Designing a minibinder against an Enterobacterales N-acetyltransferase

The target is an N-acetyltransferase from Enterobacterales, with the sequence: MVEEVIFPQEKQQILDEINGWLTTVYPYKKSPAYLCDPIDRASNFFRIDTHRKKFSIYLRFGKTWASSQNKSIVIAKIRFEKERSGHGSTLLNLLAVIAQEYNYETIAIESVNDNSRNFAFKFGFSEYQTDNDYIITTDKLATVLKKSHESTLTLG

The starting binder, which is the first parent, is: MDLRGMSVEELYEFFEDYFDADDDDKEYARAVLREIYRAYRGSSSPEVRAVLAKNFYRIAYANFGINITQEVLEALLNARDEREFLRLLRAQ

This is the structural model for those sequences.
Amino acid sequence: MVEEVIFPQEKQQILDEINGWLTTVYPYKKSPAYLCDPIDRASNFFRIDTHRKKFSIYLRFGKTWASSQNKSIVIAKIRFEKERSGHGSTLLNLLAVIAQEYNYETIAIESVNDNSRNFAFKFGFSEYQTDNDYIITTDKLATVLKKSHESTLTLG
Amino acid sequence: MDLRGMSVEELYEFFEDYFDADDDDKEYARAVLREIYRAYRGSSSPEVRAVLAKNFYRIAYANFGINITQEVLEALLNARDEREFLRLLRAQ
């Protein structure tokens, strides 16, 4: 049972971090990500959406299917205009950092297709209940990403 | 531009184009917010009203950095007339 309350400050801070990352991906003048609902005083769940021709990212935070006991992050939609641009892995790194900072235990990818399934396997996600939904603990994802980053630096 | 009478699909296309243009013209953004209010007040369609309300909120954040509450959003979109709407908008 997820009973943890998420205050508006956390929602705003997470939104700001995602928009900060998005400006490094695409130099937009306006903030491309937004809270799906007007900010509330406190809640156990919130959503952040984008919708642009070059990318689409839809995220759920807090009480989700990916954990019954603790906060989780679910990637409900992920699409970048250019495949294999590295944007997916830098998104995962951002989400792992957010999850560590705000105590989200689990990160998940739902409704996968062949590309996102391969992406999930590459980063150590495991099937959860169906072959369309994948999960990983934040700690495991952070470890996987740290090892991948260290390998990249030795090449470069 | 005139958003009144647009279908849900036409509104989606308008706002998709609006955000993809990535224009930071705040005067135009204010004009779009006013047109959303006009279209919202003139529509009886819950689906059209939902699209308009979502994009009002989204533009307020994207162009002006303001995350308005549900109460403020409802007060703006249900303002009795445009003068009241503009007064409430300026208070944000």

All structures and binding effects described here are computed, and none has been measured.

Design 1. What happens when the binder changes from D to Y at position 22 and Y to A at position 61?

Result: Predicted binding is far weaker, and no reliable complex emerges. In the parent, loop residue D22 hydrogen-bonds to the backbone of target K29 and K30. Y61, in helix 3, rests against target L15, S31 and Y34 and hydrogen-bonds to D16 and N19. Alanine can replace neither ring nor hydroxyl, a plausible cause, although neither substitution is tested alone.

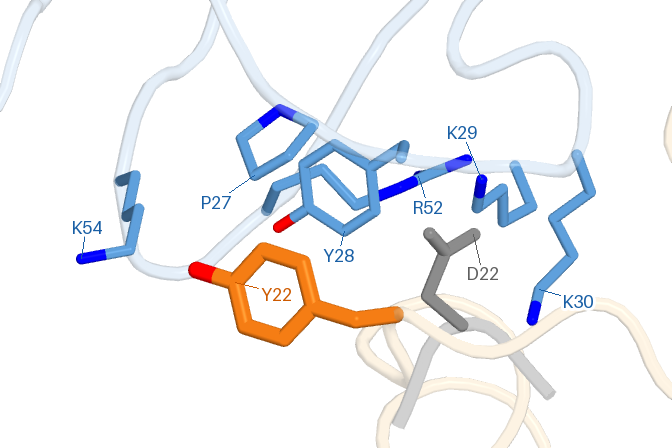
D to Y at position 22, with the old side chain gray, the new one orange, and target residues including Y28, K29 and K30 blue. Throughout, dashed lines are the polar contacts of just the one model drawn; a bond that most other predictions lack is treated as absent in the text.

Design 2. How does the parent respond to D to E at position 22 and A to L at position 62?

Result: Predicted affinity falls sharply, again without a dependable placement. Glutamate keeps the charge of D22 but reaches farther. Binder A62, in helix 3, only grazes target K30 and S31, so a bulky leucine might crowd that spot. This pair alone cannot separate the two effects.

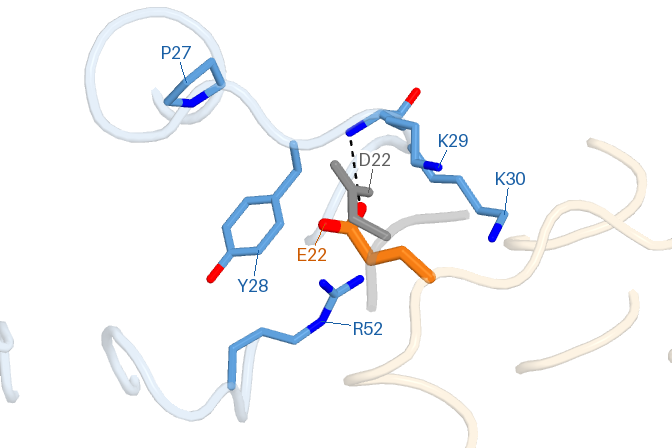
D to E at position 22, with target Y28, K29 and K30.

Design 3. What follows from E to M at position 16 and Y to V at position 61?

Result: The design underperforms in silico. In helix 1, M16 gives up a hydrogen bond to target H51 but lies against H51, R52 and K53. V61 keeps no lasting contact with the target. As in design 1, a small side chain seems a poor replacement for the tyrosine's reach and hydrogen bonding.

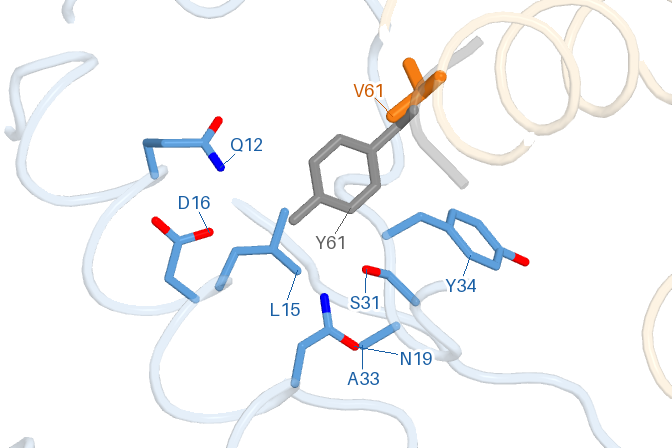
Y to V at position 61, with target L15, D16, N19 and Y34.

Design 4. What is the effect of F to Y at position 19 and D to E at position 22?

Result: The pair is predicted to be tolerated, with no clear gain, so the parent stays. Binder Y19 keeps its backbone hydrogen bond to target R52 and adds packing there. E22 bonds to target K29 through the backbone and forms a salt bridge with target K54. Since glutamate is acceptable here, L62 becomes the likelier culprit in design 2.

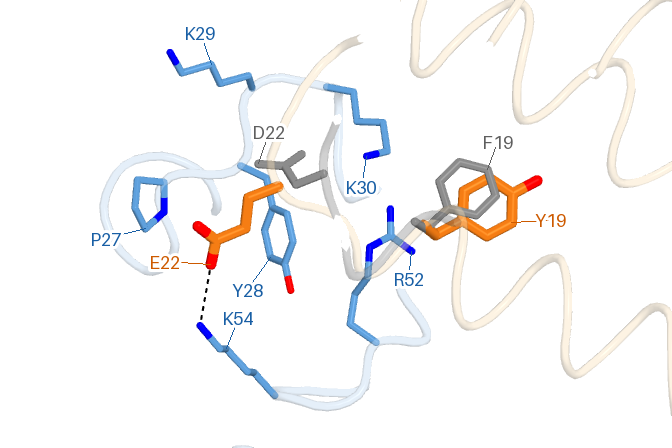
D to E at position 22 and F to Y at position 19, with target Y28, K29, R52 and K54.

Design 5. How do D to Y at position 22 and R to N at position 58 fare?

Result: Predicted binding is about the same, and neither is kept. Y22 lies against target P27, Y28 and K54 and bonds to K29 backbone to backbone. In helix 3, N58 still touches target Y34 but lacks arginine's hydrogen bond to the H51 backbone. The tolerance of Y22 points to the loss of Y61 as the problem in design 1.

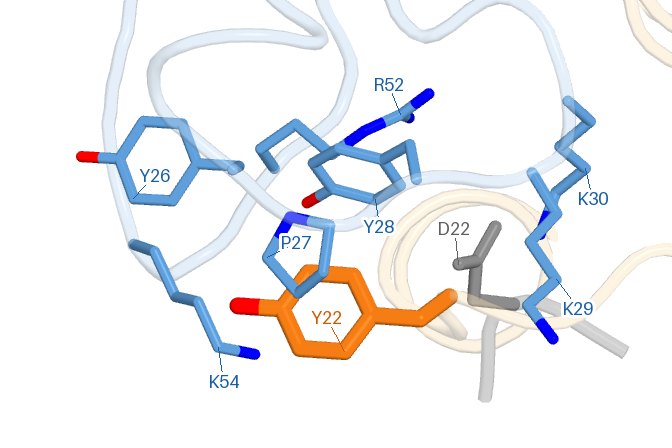
D to Y at position 22, with target P27, Y28, K29 and K54.

Design 6. What comes of Q to N at position 70 and L to M at position 73, both in helix 4?

Result: Predicted affinity holds roughly level, and the parent remains. N70 stays against target P38 and adds packing and a backbone hydrogen bond with D40. L73 only brushes target P38, and M73 makes no persistent contact. These conservative substitutions appear to have little net effect.

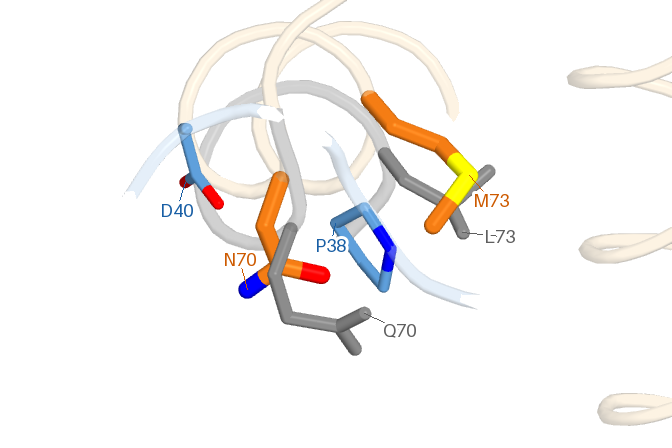
Q to N at position 70 and L to M at position 73, with target P38 and D40.

Design 7. What happens with D to Y at position 24 and R to S at position 58?

Result: The design is inferior by the score. Loop residue D24 rests on target K29, whereas Y24 merely skims K30. S58 keeps contact with target Y34 but loses the bond to H51. Design 5 loses that bond without evident cost, so removing an acid near the target's lysines may matter more, though serine could also contribute.

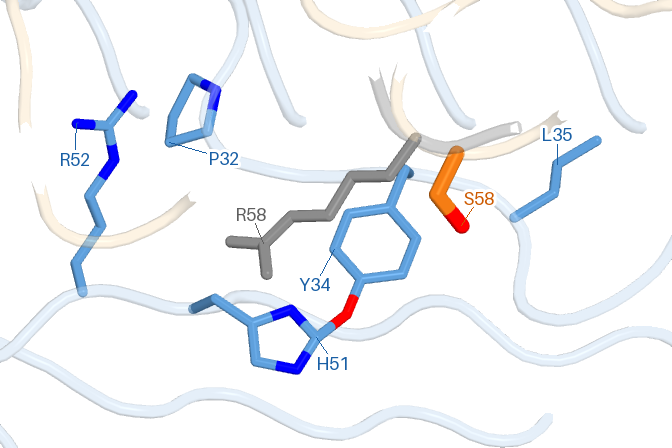
R to S at position 58, with target Y34, H51 and R52.

Design 8. How does the binder do with R to N at position 58 and N to E at position 67?

Result: The pair is predicted to be severely damaging, leaving no trustworthy bound structure. In the parent, loop residue N67 hydrogen-bonds to target Q12 and touches I39. Because N58 is tolerated in design 5, suspicion falls on E67, whose negative charge may be repelled by nearby target D16.

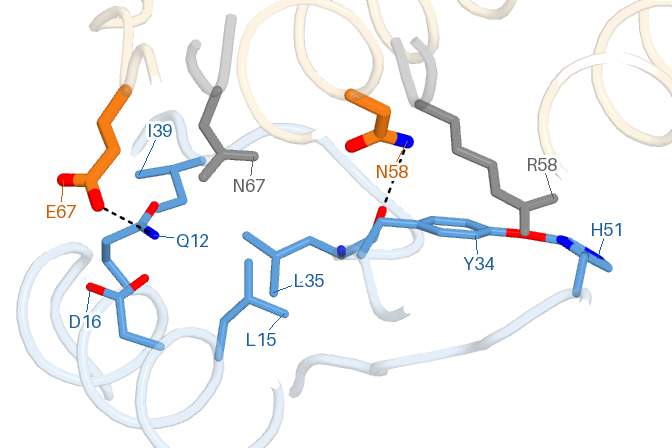
R to N at position 58 and N to E at position 67, with target Q12, D16, Y34 and I39.

Design 9. What do K to R at position 54 and N to D at position 63, both in helix 3, bring?

Result: Predicted binding is stronger, and this design becomes the parent. D63 preserves the packing against target K30 and adds a salt bridge to it. Binder K54 lies against target Y34, while its replacement R54 only grazes C36 in this model. The new charge pair is the more obvious explanation, but the substitutions are not separated.

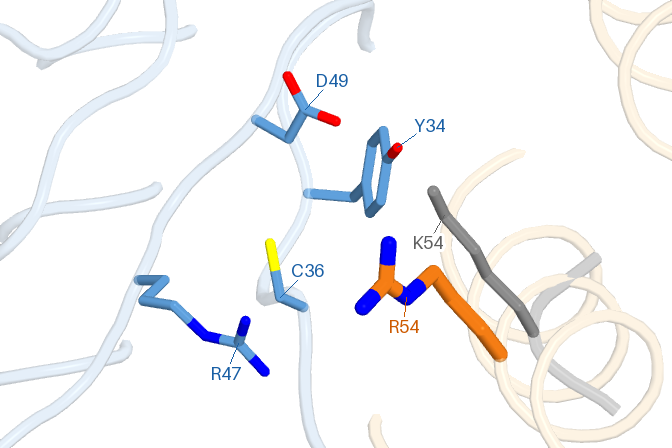
K to R at position 54, with target Y34, C36, R47 and D49.

Design 10. How does this parent respond to D to E at position 63 and N to I at position 67?

Result: Predicted affinity falls. E63 retains the salt bridge with target K30. I67 touches target Q12 and I39, but its side chain cannot hydrogen-bond. Elsewhere, binder D17 loses a salt bridge to target K53 while binder D23 gains one to K30. Position 67 may need a polar group, though the longer acid at 63 could share the blame.

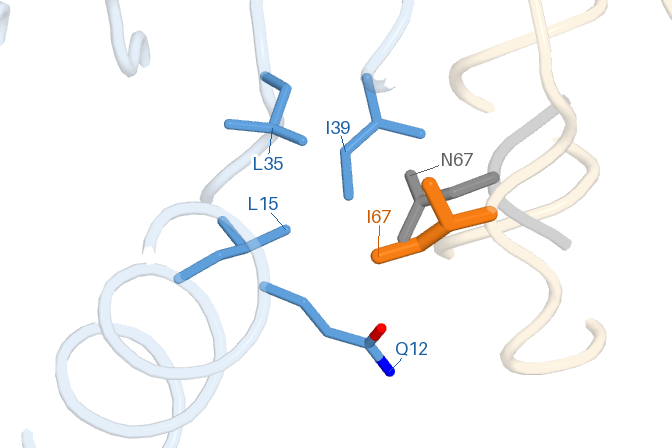
N to I at position 67, with target Q12, L15, L35 and I39.

Design 11. What follows from N to Y at position 67 and Q to L at position 70?

Result: The design outperforms the parent in silico and replaces it. Y67 spreads across target Q12, L35 and I39, exchanging the hydrogen bond to Q12 for one to D16. L70 repeats the glutamine's contacts with target P38 and D40. The gain therefore probably comes from tyrosine, whose ring suits the nonpolar patch while its neutral hydroxyl suits the acid.

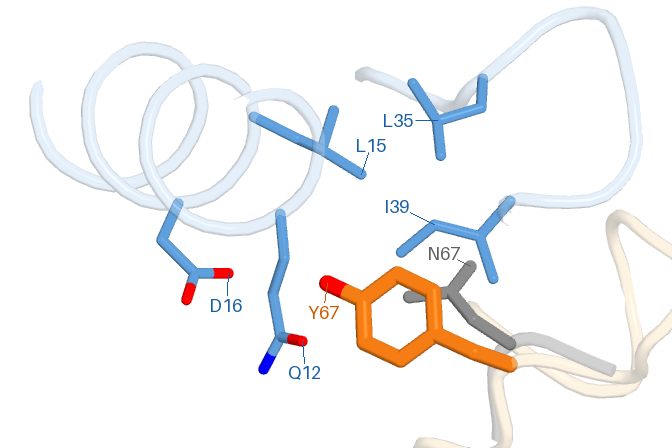
N to Y at position 67, with target Q12, D16, L35 and I39.

Design 12. What is the effect of V to I at position 51 and L to Q at position 73?

Result: Predicted binding is weaker. Neither residue at position 51, in helix 3, holds a target contact, and Q73 skims target P38 just as leucine does. These contacts do not explain the decline. Distant losses, including binder E16 against target K53 and binder D20 against target R52, may reflect a shift in fit.

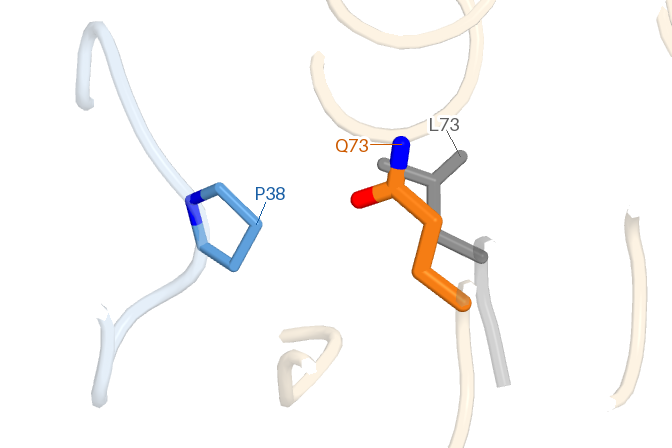
L to Q at position 73, with target P38.

Design 13. How do F to E at position 19 and Y to I at position 57 fare?

Result: Predicted affinity rises, and both pass into the new parent. F19 has only glancing contact with target H51 and R52, whereas E19 lies against R52 and makes a backbone hydrogen bond to it. In helix 3, I57 covers target D37 and P38 as tyrosine does. Binder Y61 also gains packing with target Y34, and binder L73 with P38. An acid near a basic loop and a closer fit could both help.

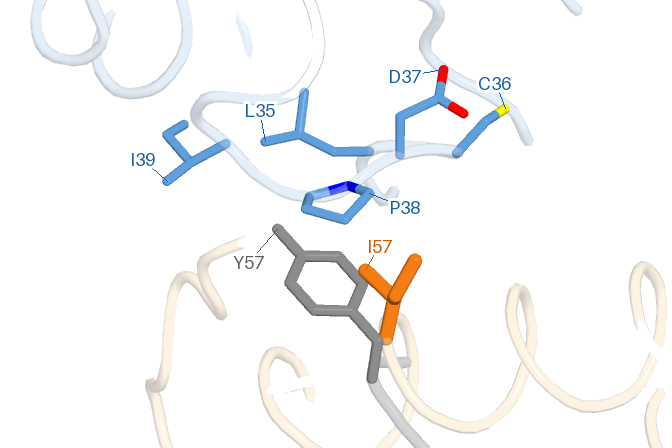
Y to I at position 57, with target L35, D37 and P38.

Design 14. What comes of Y to F at position 12 and I to R at position 68?

Result: The design is far inferior by the score and has no convincing bound arrangement. In the parent, Y12 in helix 1 touches target H51, and loop residue I68 pairs its backbone with that of target I39. Phenylalanine removes only a hydroxyl, so a long, charged arginine disturbing the loop is the likelier, though unproven, cause.

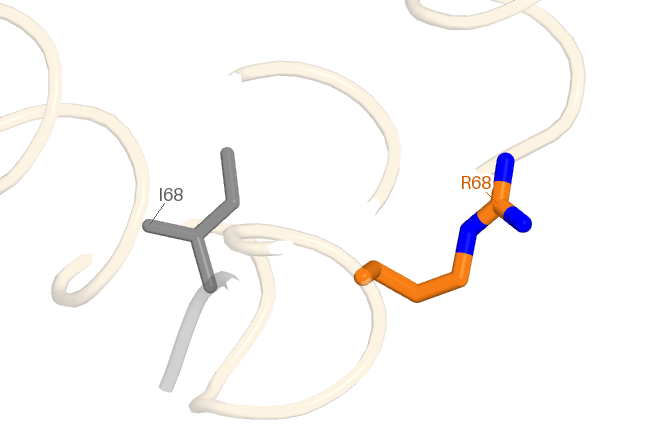
I to R at position 68, laid onto the parent's pose, with no target residue near enough to draw.

Design 15. What happens with D to E at position 20 and R to L at position 54?

Result: Predicted binding is essentially unchanged, and the parent is retained. E20, like D20, lies against target K53 and hydrogen-bonds to its backbone. In this parent, binder R54 touches target Y34 and C36 and forms a salt bridge with D49, but sits near the positive R47. L54 keeps the packing and drops both attraction and repulsion, which may roughly cancel.

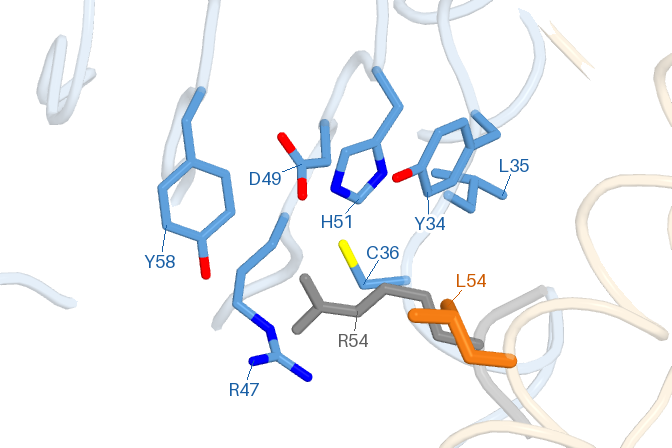
R to L at position 54, with target Y34, C36, R47 and D49.

The best overall is design 13, with far stronger predicted binding than the start and a confidently modelled interface. It carries E19, R54, I57, D63, Y67 and L70, and its sequence is: MDLRGMSVEELYEFFEDYEDADDDDKEYARAVLREIYRAYRGSSSPEVRAVLARNFIRIAYADFGIYITLEVLEALLNARDEREFLRLLRAQ

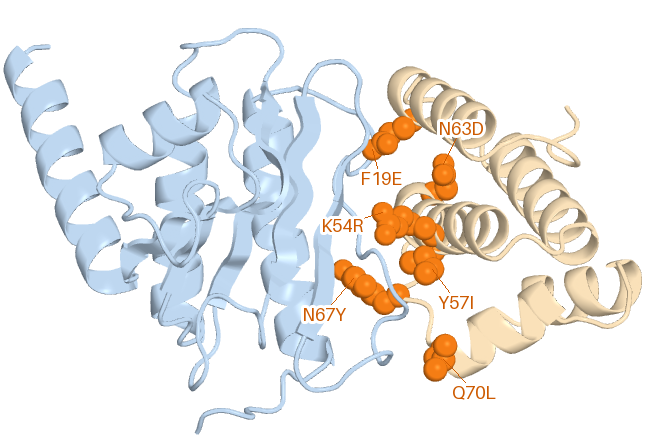
The whole final complex, with the target pale blue, the binder pale orange and side chains that differ from the start as orange spheres.

The predictions favor tyrosines at binder positions 61 and 67, where rings cover target L15, Y34 and I39 and hydroxyls reach N19 and D16. They also favor acids facing the target's basic loops: binder D63 at target K30, and binder D17, E19 and D20 around target R52 and K53. Nonpolar side chains at binder positions 57, 70 and 73 cover target P38, while binder I68 holds the backbone of target I39. Binder positions 20, 22, 54, 58 and 70 appear to allow some variety.

Since all substitutions come in pairs, the cautions are inferences. The predictions disfavor small side chains at binder position 61, extra bulk at 62, an acid or a purely nonpolar residue at 67, arginine at 68 and, less certainly, tyrosine at 24 or the pairing of isoleucine at 51 with glutamine at 73.